# Mutations in a nanobody designed against ribosomal protein bL17

The target was large ribosomal subunit protein bL17 from *Dictyoglomus thermophilum*.

Target sequence: MRHRKAYRKLSKPTPQRKALLKALLISLFKHGKIVTTLPRAKEVTRIAEKLLTIAKEDSVHHRRLVYAWLQDRELVRKVFVDIAPKYKDRNGGYTRILKLGMRRGDAAEQAVIELV

Starting nanobody, numbered sequentially along the chain: EVQLVESGGGVVQPGGSLRLSCAASGFTSDGYDSYWYRQAAGIERELIASIMRSGKTSYVKSVKGRFTISRDNSENTMYLQMNSLRAEDTGLYYCAKLVFLDDDDDDIIVNVELYWGQGTLVTVSS

Here is the predicted structure of the unmutated complex.
């Protein structure tokens, strides 16, 4: 009981949060560079790095795993053919988060996510 | 072609001052969210100061009161006045501009470009 609130924060994302993460991933891979809040940037980059690690070896199984997140066959092809090969000699560090500070009195810190 | 060029770096003693410049070319003259970052050896690049297109400035705690960001839109130039310099201010200083290519006010802003200069070295040593 003492850690109930902390435990709930470690649970899997709700359907609404998962849909937001999918949109962030789609946008990141389509544009290479996006702006969002720092907490969202941290969460989406963890997933993006896993997907890029998977995409370093192109197979039907791996394409289906990536498709489950991106739900766009052309974007999946771009990830496997155009994006992931750039990272063949690298283990992690495929993304960068750049802090932008806060807007005028907004509570949420902003960040740029970019593919390296 | 869009370009940012930093200048004004050099060697200075503790307590000294430097003024960095960031000359921009190829941008429109509408003003953009603009930033100074620095990178010390072995450390990731860190935000130190920003000036929004509105003109509002902000600073991280470690430089607040010592550094002043400003710009001159007629010259397409941004400045960082650095006073009371300390050894820990040593590093490579970058200017950056963030350009939004569309007007997106959602939680996800896409179609952005982030432009960087090549950096100017500041060394604070006795």
């Amino acid at each position: 009981m003492r850690h109930r609130k902390a435990y709930r924060k470690l649970s899997k994302p709700t359907p609404q949060r998962k849909a937001l993460l999918k949109a962030l991933l789609i946008s990141l891979f389509k544009h290479g560079k996006i702006v969002t809040t720092l907490p969202r940037a941290k969460e989406v980059t963890r997933i993006a790095e896993k997907l890029l690690t998977i995409a370093k070896e192109d197979s039907v199984h791996h394409r289906r795993l990536v498709y489950a997140w991106l739900q766009d066959r052309e974007l999946v092809r771009k990830v496997f053919v155009d994006i992931a090969p750039k990272y063949k000699d690298r283990n992690g560090g495929y993304t960068r988060i750049l802090k932008l500070g806060m807007r005028r009195g907004d509570a949420a810190e902003q960040a740029v996510i970019e593919l390296v | 072609e869009v370009q940012l060029v930093e200048s004004g770096g050099g060697v200075v003693q503790p307590g000294g001052s430097l003024r960095l410049s960031c000359a921009a070319s190829g941008f429109t003259s509408d003003g953009y969210d603009s930033y100074w970052y620095r990178q010390a050896a072995g450390i990731e690049r860190e935000l130190i100061a920003s000036i929004m297109r509105s003109g509002k400035t902000s600073y991280v705690k470690s430089v607040k009161g010592r550094f002043t960001i400003s710009r001159d839109n007629s010259e397409n130039t941004m400045y960082l006045q650095m006073n009371s310099l300390r050894a820990e201010d040593t590093g490579l200083y970058y200017c950056a501009k963030l350009v939004f290519l569309d007007d997106d006010d959602d939680d996800i802003i896409v179609n952005v470009e982030l432009y960087w200069g090549q950096g100017t070295l500041v060394t604070v040593s006795s």

Every structure and binding effect described here was computed, not measured.

## Candidate 1: p.Asp107Glu, p.Ile108Trp, p.Ile109Val, p.Val110Ser

With these four CDR3 mutations, the complex was predicted to be less stable than with the starting design. Originally, binder Asp107 formed a salt bridge with target Arg40, and Ile108 rested against target Leu20, Ala23 and Leu24. Binder Ile109 paired its backbone with target Val35, while Val110 met target His31. The mutant could not be placed reliably, so the start remained the current lead.

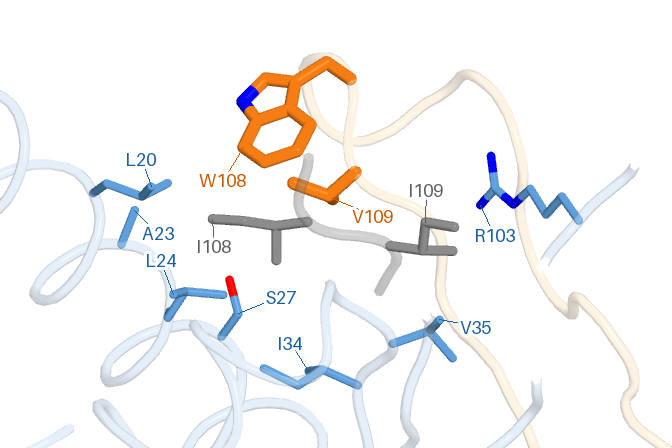
Mutations p.Ile108Trp and p.Ile109Val overlaid on the earlier pose near target Leu24 and Val35, with old side chains gray, new ones orange and target residues blue. Dashes in these pictures mark polar contacts in a single prediction; only those that persist from model to model count as bonds in the text.

## Candidate 2: p.Ile108Val, p.Val110Ser, p.Asn111Ser, p.Val112Asn

This mutant was expected to bind less avidly than the current lead. It shortened Ile108 and replaced binder Val110 and Asn111, both beside target His31, and Val112, which lay against target Lys33 and Val35. No dependable pose emerged, but smaller or more polar side chains plausibly buried less hydrophobic surface.

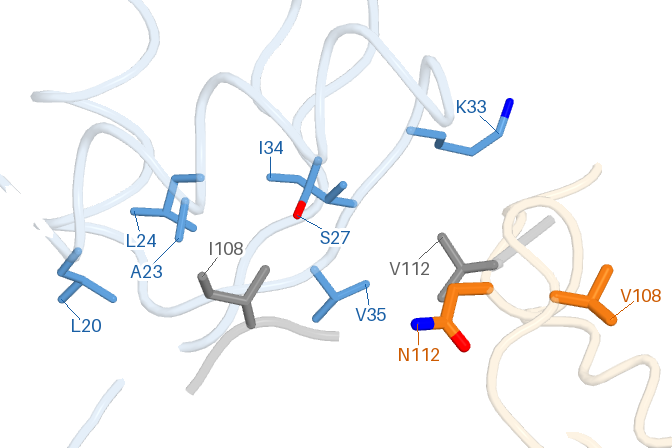
Mutations p.Val112Asn and p.Ile108Val overlaid on the earlier pose, with target Leu24, Lys33 and Val35.

## Candidate 3: p.Tyr35Trp, p.Lys56Arg

In this double mutant, predicted binding was greatly enhanced. In CDR1, Trp35 kept tyrosine's packing against target Leu100 and added a hydrogen bond to its backbone. In CDR2, Lys56 had lacked a steady partner, whereas arginine, with its broad, flat tip, lay against target Arg104 and Gly105. Binder Asp33 also gained a salt bridge to Arg103 in that target loop. Neither mutation was tested alone, and both were carried forward.

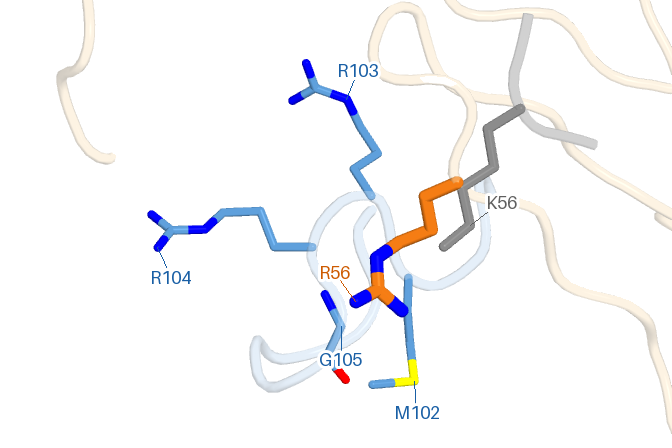
Mutation p.Lys56Arg beside target Met102, Arg103, Arg104 and Gly105.

## Candidate 4: p.Ile108Leu

The p.Ile108Leu mutation severely compromised predicted affinity. In the current lead, Ile108 fitted against target Ala23, Leu24 and Ile34; with leucine, the binder's placement became uncertain. The two side chains have the same size but branch at different carbons, which suggested that shape mattered here as well as hydrophobicity.

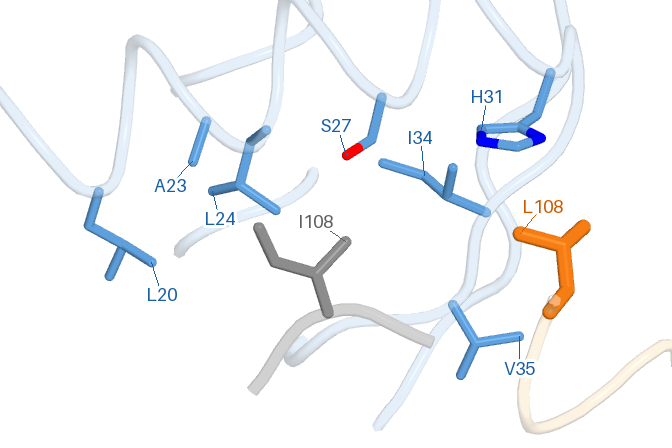
Mutation p.Ile108Leu overlaid on the earlier pose, with target Ala23, Leu24 and Ile34.

## Candidate 5: p.Trp35Tyr, p.Val110Ile

Together, p.Trp35Tyr and p.Val110Ile greatly weakened modelled binding. The first removed the tryptophan that hydrogen-bonded to target Leu100, and the second enlarged the side chain against target His31. No trustworthy pose was obtained. Tyrosine had been accommodated in the starting design, so crowding at position 110 was a possible but unproven cause.

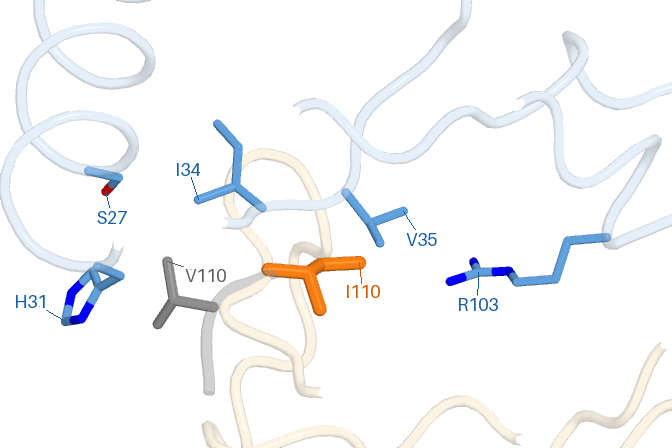
Mutation p.Val110Ile near target Ser27 and His31.

## Candidate 6: p.Asp33Ala, p.Asn111Arg

Once the binder acquired this pair, the computed complex was far less stable. Alanine could not keep Asp33's salt bridge to target Arg103, and a long cation replaced Asn111, which had only grazed target His31. The binding geometry was unresolved, though both mutations made the binder more positive, which may have suited this basic surface poorly.

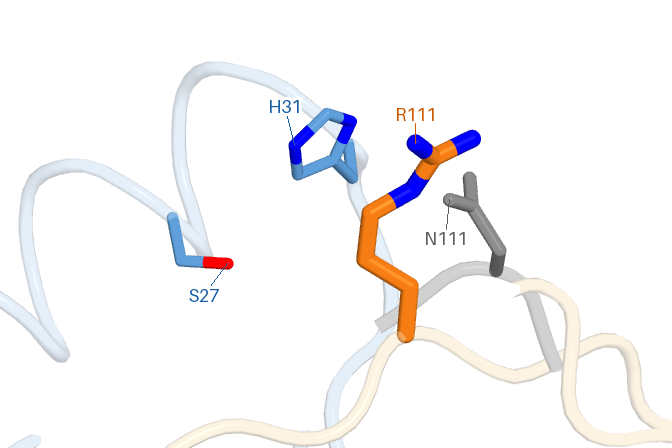
Mutation p.Asn111Arg near target Ser27 and His31.

## Candidate 7: p.Phe100Tyr, p.Ile108Leu

This CDR3 mutant was predicted to bind less avidly than the current lead. Binder Tyr100 leaned on target Arg103, as phenylalanine had. Leu108 kept target Leu24 and Ile34 but exchanged Ala23 for Ser27, a turn further along the helix. Binder Asp33 also lost its salt bridge, and either that loss or the shifted packing could have contributed.

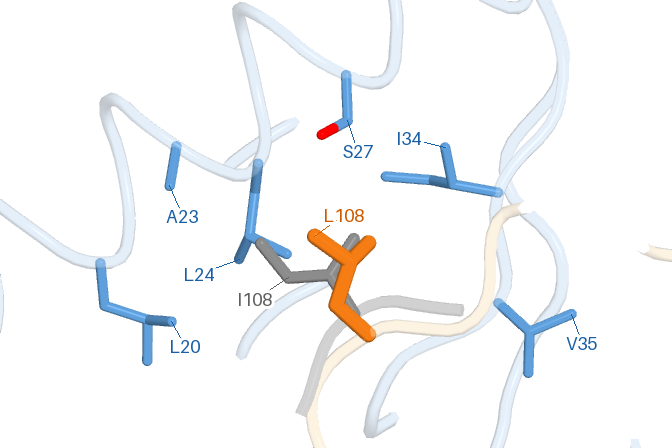
Mutation p.Ile108Leu among target Ala23, Leu24, Ser27 and Ile34.

## Candidate 8: p.Met52Ile, p.Arg56Met, p.Ser58Ala, p.Phe100Ile

In this mutant, predicted binding was sharply diminished. Binder Met52 and Phe100 had both touched target Arg103, and Arg56 had covered target Arg104 and Gly105; Ser58 had no regular partner. Altering three contacts to one loop probably loosened the hold on it, although the model was too uncertain to show how.

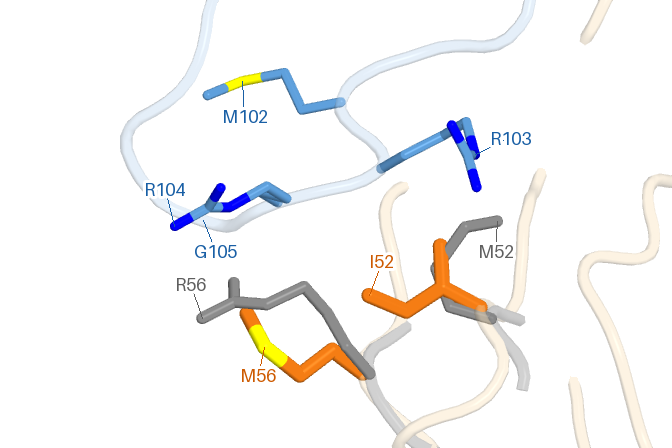
Mutations p.Arg56Met and p.Met52Ile overlaid on the earlier pose, with target Met102 through Gly105.

## Candidate 9: p.Leu98Phe, p.Asp107Asn, p.Ile109Lys, p.Leu114Val

These CDR3 mutations compromised predicted affinity. Neutral Asn107 reduced the salt bridge with target Arg40 to a hydrogen bond. Lys109 kept the backbone pairing with target Val35 but put a positive charge near target Arg103. Binder Phe98 made fuller contact than leucine had, against target Leu100 and Val112, while Val114 moved to target Lys33 and both it and binder Tyr37 lost their packing against target Leu98. Poorer charge matching may have helped outweigh the new packing.

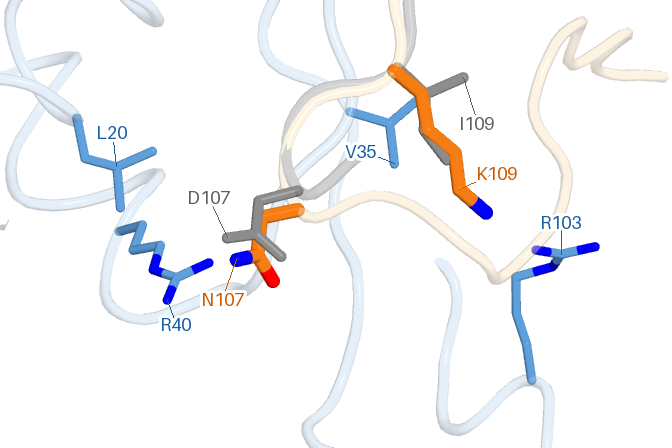
Mutations p.Ile109Lys and p.Asp107Asn with target Val35, Arg40 and Arg103.

## Candidate 10: p.Arg56Ser, p.Leu98Val, p.Val110Thr, p.Leu114Ile

This combination weakened computed binding. The short Ser56 no longer reached target Arg104 and Gly105, and binder Asp33 lost its salt bridge. Ile114 left target Leu98 for target Lys33 and Val112. Less changed at binder Val98, which skimmed target Leu100, and Thr110, which still met target His31. Reduced contact with the arginine-bearing loop seemed a likely contributor.

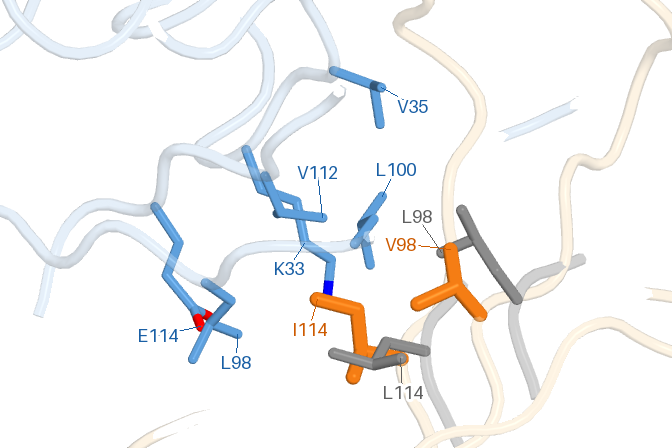
Mutations p.Leu114Ile and p.Leu98Val with target Lys33, Leu98, Leu100 and Val112.

## Candidate 11: p.Trp35Asp, p.Arg56Tyr, p.Ile108Leu, p.Leu114Ile

With these mutations in the binder, the complex was expected to be far less stable. Its arrangement could not be settled. Aspartate put a charge where Trp35 had covered the hydrophobic target Leu100, and p.Ile108Leu had already been costly alone. The result therefore said little about Tyr56 or Ile114.

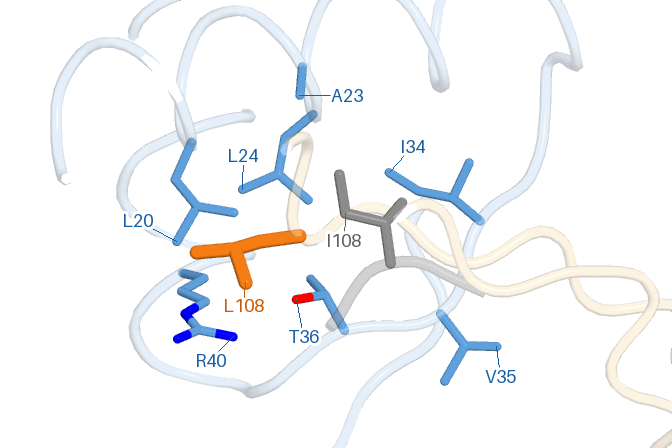
Mutation p.Ile108Leu overlaid on the earlier pose, with target Leu20, Ala23, Leu24 and Ile34.

## Candidate 12: p.Val112Phe

The p.Val112Phe mutant was predicted to bind more avidly than the current lead. Valine at this CDR3 position had reached target Lys33 and Val35. Phenylalanine kept both and added Ile34 and the target's own Val112, presumably burying more of the nonpolar strand surface under its ring. The mutation joined Trp35 and Arg56 in the current lead.

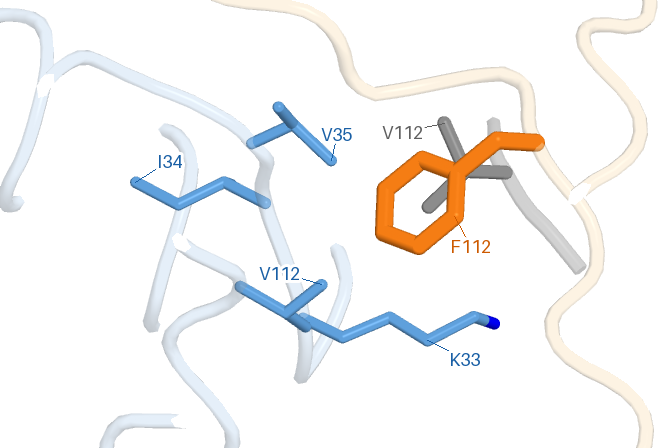
Mutation p.Val112Phe against target Lys33, Ile34, Val35 and Val112.

## Candidate 13: p.Arg56Tyr, p.Phe100Tyr

In this double mutant, modelled binding was roughly preserved. In the current lead, Arg56 hydrogen-bonded to the backbone of target Met102 and Arg103; Tyr56 instead lay along target Arg103, Arg104 and Gly105. Binder position 100 made the opposite exchange, from packing against Arg103 to hydrogen bonding with it. The trades may have balanced, and the current lead was retained.

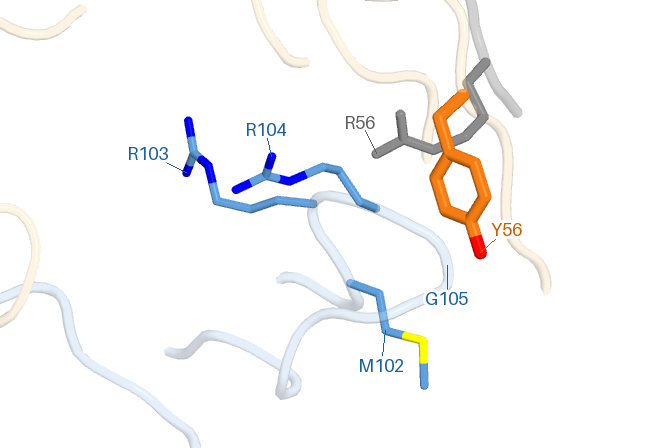
Mutation p.Arg56Tyr beside target Met102 through Gly105.

## Candidate 14: p.Phe100Glu, p.Ile108Met

These two mutations heavily compromised predicted affinity. Glutamate removed the ring that had rested on target Arg103, and flexible methionine replaced the isoleucine against target Ala23, Leu24 and Ile34. An acid near an arginine might look attractive, but no credible pose supported a new salt bridge, and the two effects could not be separated.

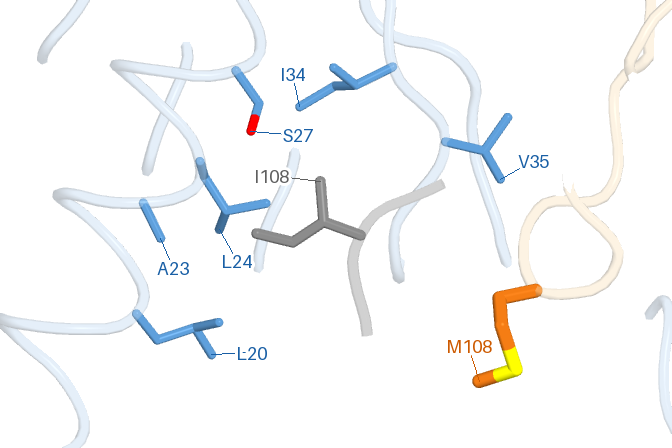
Mutation p.Ile108Met overlaid on the earlier pose, with target Ala23, Leu24 and Ile34.

## Candidate 15: p.Phe112Trp

The p.Phe112Trp mutation greatly weakened predicted binding. Tryptophan touched target Lys33, Ile34, Val35 and Val112, just as phenylalanine had, and even added a backbone hydrogen bond to Lys33. The contacts did not explain the loss, though the larger ring may have fitted with strain.

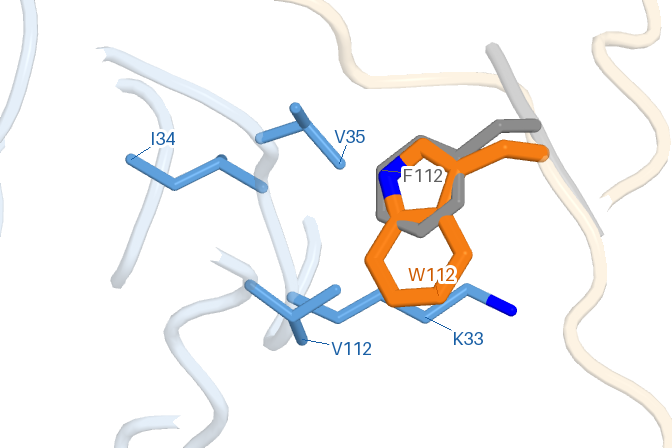
Mutation p.Phe112Trp against target Lys33, Ile34, Val35 and Val112.

## Candidate 16: p.Arg56Leu, p.Asp106Ile, p.Ile109Val, p.Phe112Tyr

When the binder took on this set, the modelled complex was much less stable. Leucine could not reproduce Arg56's hydrogen bonds to the target loop, Val109 offered less surface to target Val35, and Tyr112 added a hydroxyl to a ring in largely nonpolar surroundings. Binder Asp106 had only brushed target Arg104. Without a reliable structure, no single cause could be assigned.

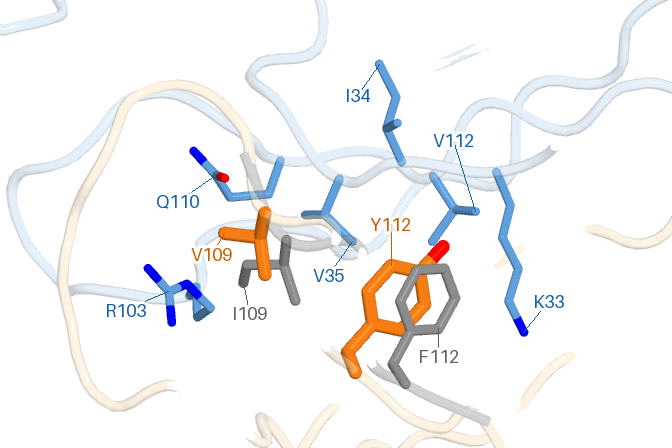
Mutations p.Phe112Tyr and p.Ile109Val with target Lys33, Val35 and Val112.

## Candidate 17: p.Trp35Tyr, p.Arg56Tyr, p.Phe100Tyr, p.Asp102Gly

This mutant was expected to bind more avidly than the current lead. Tyr56 and Tyr100 repeated their contacts from candidate 13. Tyr35 still covered target Leu100 but gave up tryptophan's hydrogen bond and its contact with target Arg103. Elsewhere, binder Asp107 gained packing against target Leu20, and binder Glu113 formed a salt bridge with target Lys33.

Because Tyr56 and Tyr100 together had been about neutral, the gain appeared to need Tyr35, Gly102 or both. Binder position 102 had no lasting target contact before or after, but glycine may have let CDR3 settle differently. All four mutations were kept.

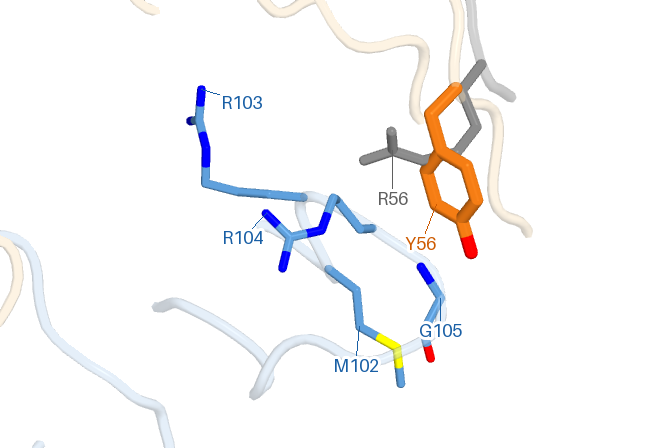
Mutation p.Arg56Tyr with target Arg103, Arg104 and Gly105.

## Candidate 18: p.Tyr56Leu, p.Asp107Asn, p.Ile108Ser, p.Ile109Leu

In this mutant, computed binding was greatly diminished. The binder lost the ring lying along target Arg103 to Gly105, the charge paired with target Arg40, and the hydrophobic side chain against target Leu20, Ala23 and Leu24. The side chain on target Val35 also changed shape. No convincing pose remained, perhaps because several anchors were disturbed at once, and the mutations were dropped.

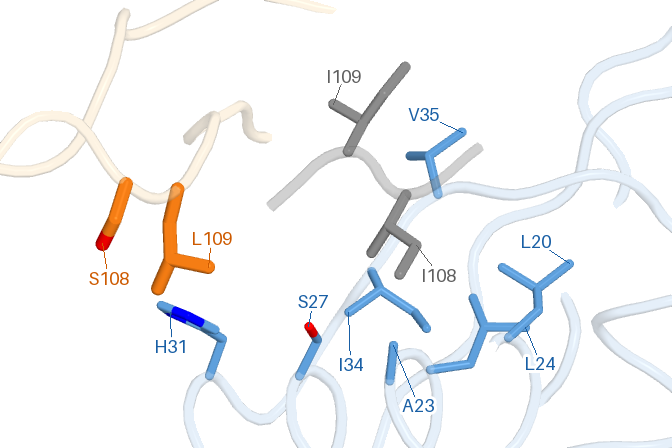
Mutations p.Ile108Ser and p.Ile109Leu overlaid on the earlier pose, with target Leu20, Leu24 and Val35.

## The final design and what the predictions favored

Candidate 17 was the best overall, with predicted binding far better than that of the start. Its net mutations were p.Lys56Tyr, p.Phe100Tyr, p.Asp102Gly and p.Val112Phe, since position 35 had returned to tyrosine.

Final sequence: EVQLVESGGGVVQPGGSLRLSCAASGFTSDGYDSYWYRQAAGIERELIASIMRSGYTSYVKSVKGRFTISRDNSENTMYLQMNSLRAEDTGLYYCAKLVYLGDDDDDIIVNFELYWGQGTLVTVSS

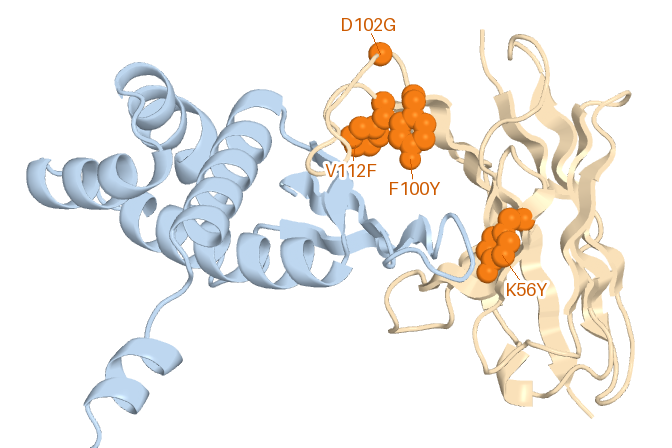
The final complex, with the target pale blue, the binder pale orange and side chains that differ from the start as orange spheres.

The predictions favored an intact CDR3 stretch at binder positions 107 to 110: aspartate for target Arg40, isoleucine for the helix bearing Leu20, Ala23 and Leu24, another isoleucine paired with Val35, and valine against His31. Every candidate that altered this stretch fared worse, although only p.Ile108Leu was tested alone.

On the target's strands, phenylalanine at binder position 112 was preferred to both valine and tryptophan, and binder Glu113 paired with target Lys33 in the final design. Every lead had tyrosine or tryptophan at position 35 over target Leu100, while framework Tyr37, Leu47 and Trp116 covered target Leu98 to Leu100 in the final complex. Around target Arg103, the favored binders offered an acid at 33, methionine at 52, arginine or tyrosine at 56 and an aromatic ring at 100.

The predictions argued against neutralizing binder Asp33 or Asp107, placing lysine at 109, or making the hydrophobic anchors small or polar, though that evidence came from combined mutations. The single mutations gave the clearest warning: at positions 108 and 112, even a chemically similar side chain could carry a large predicted cost.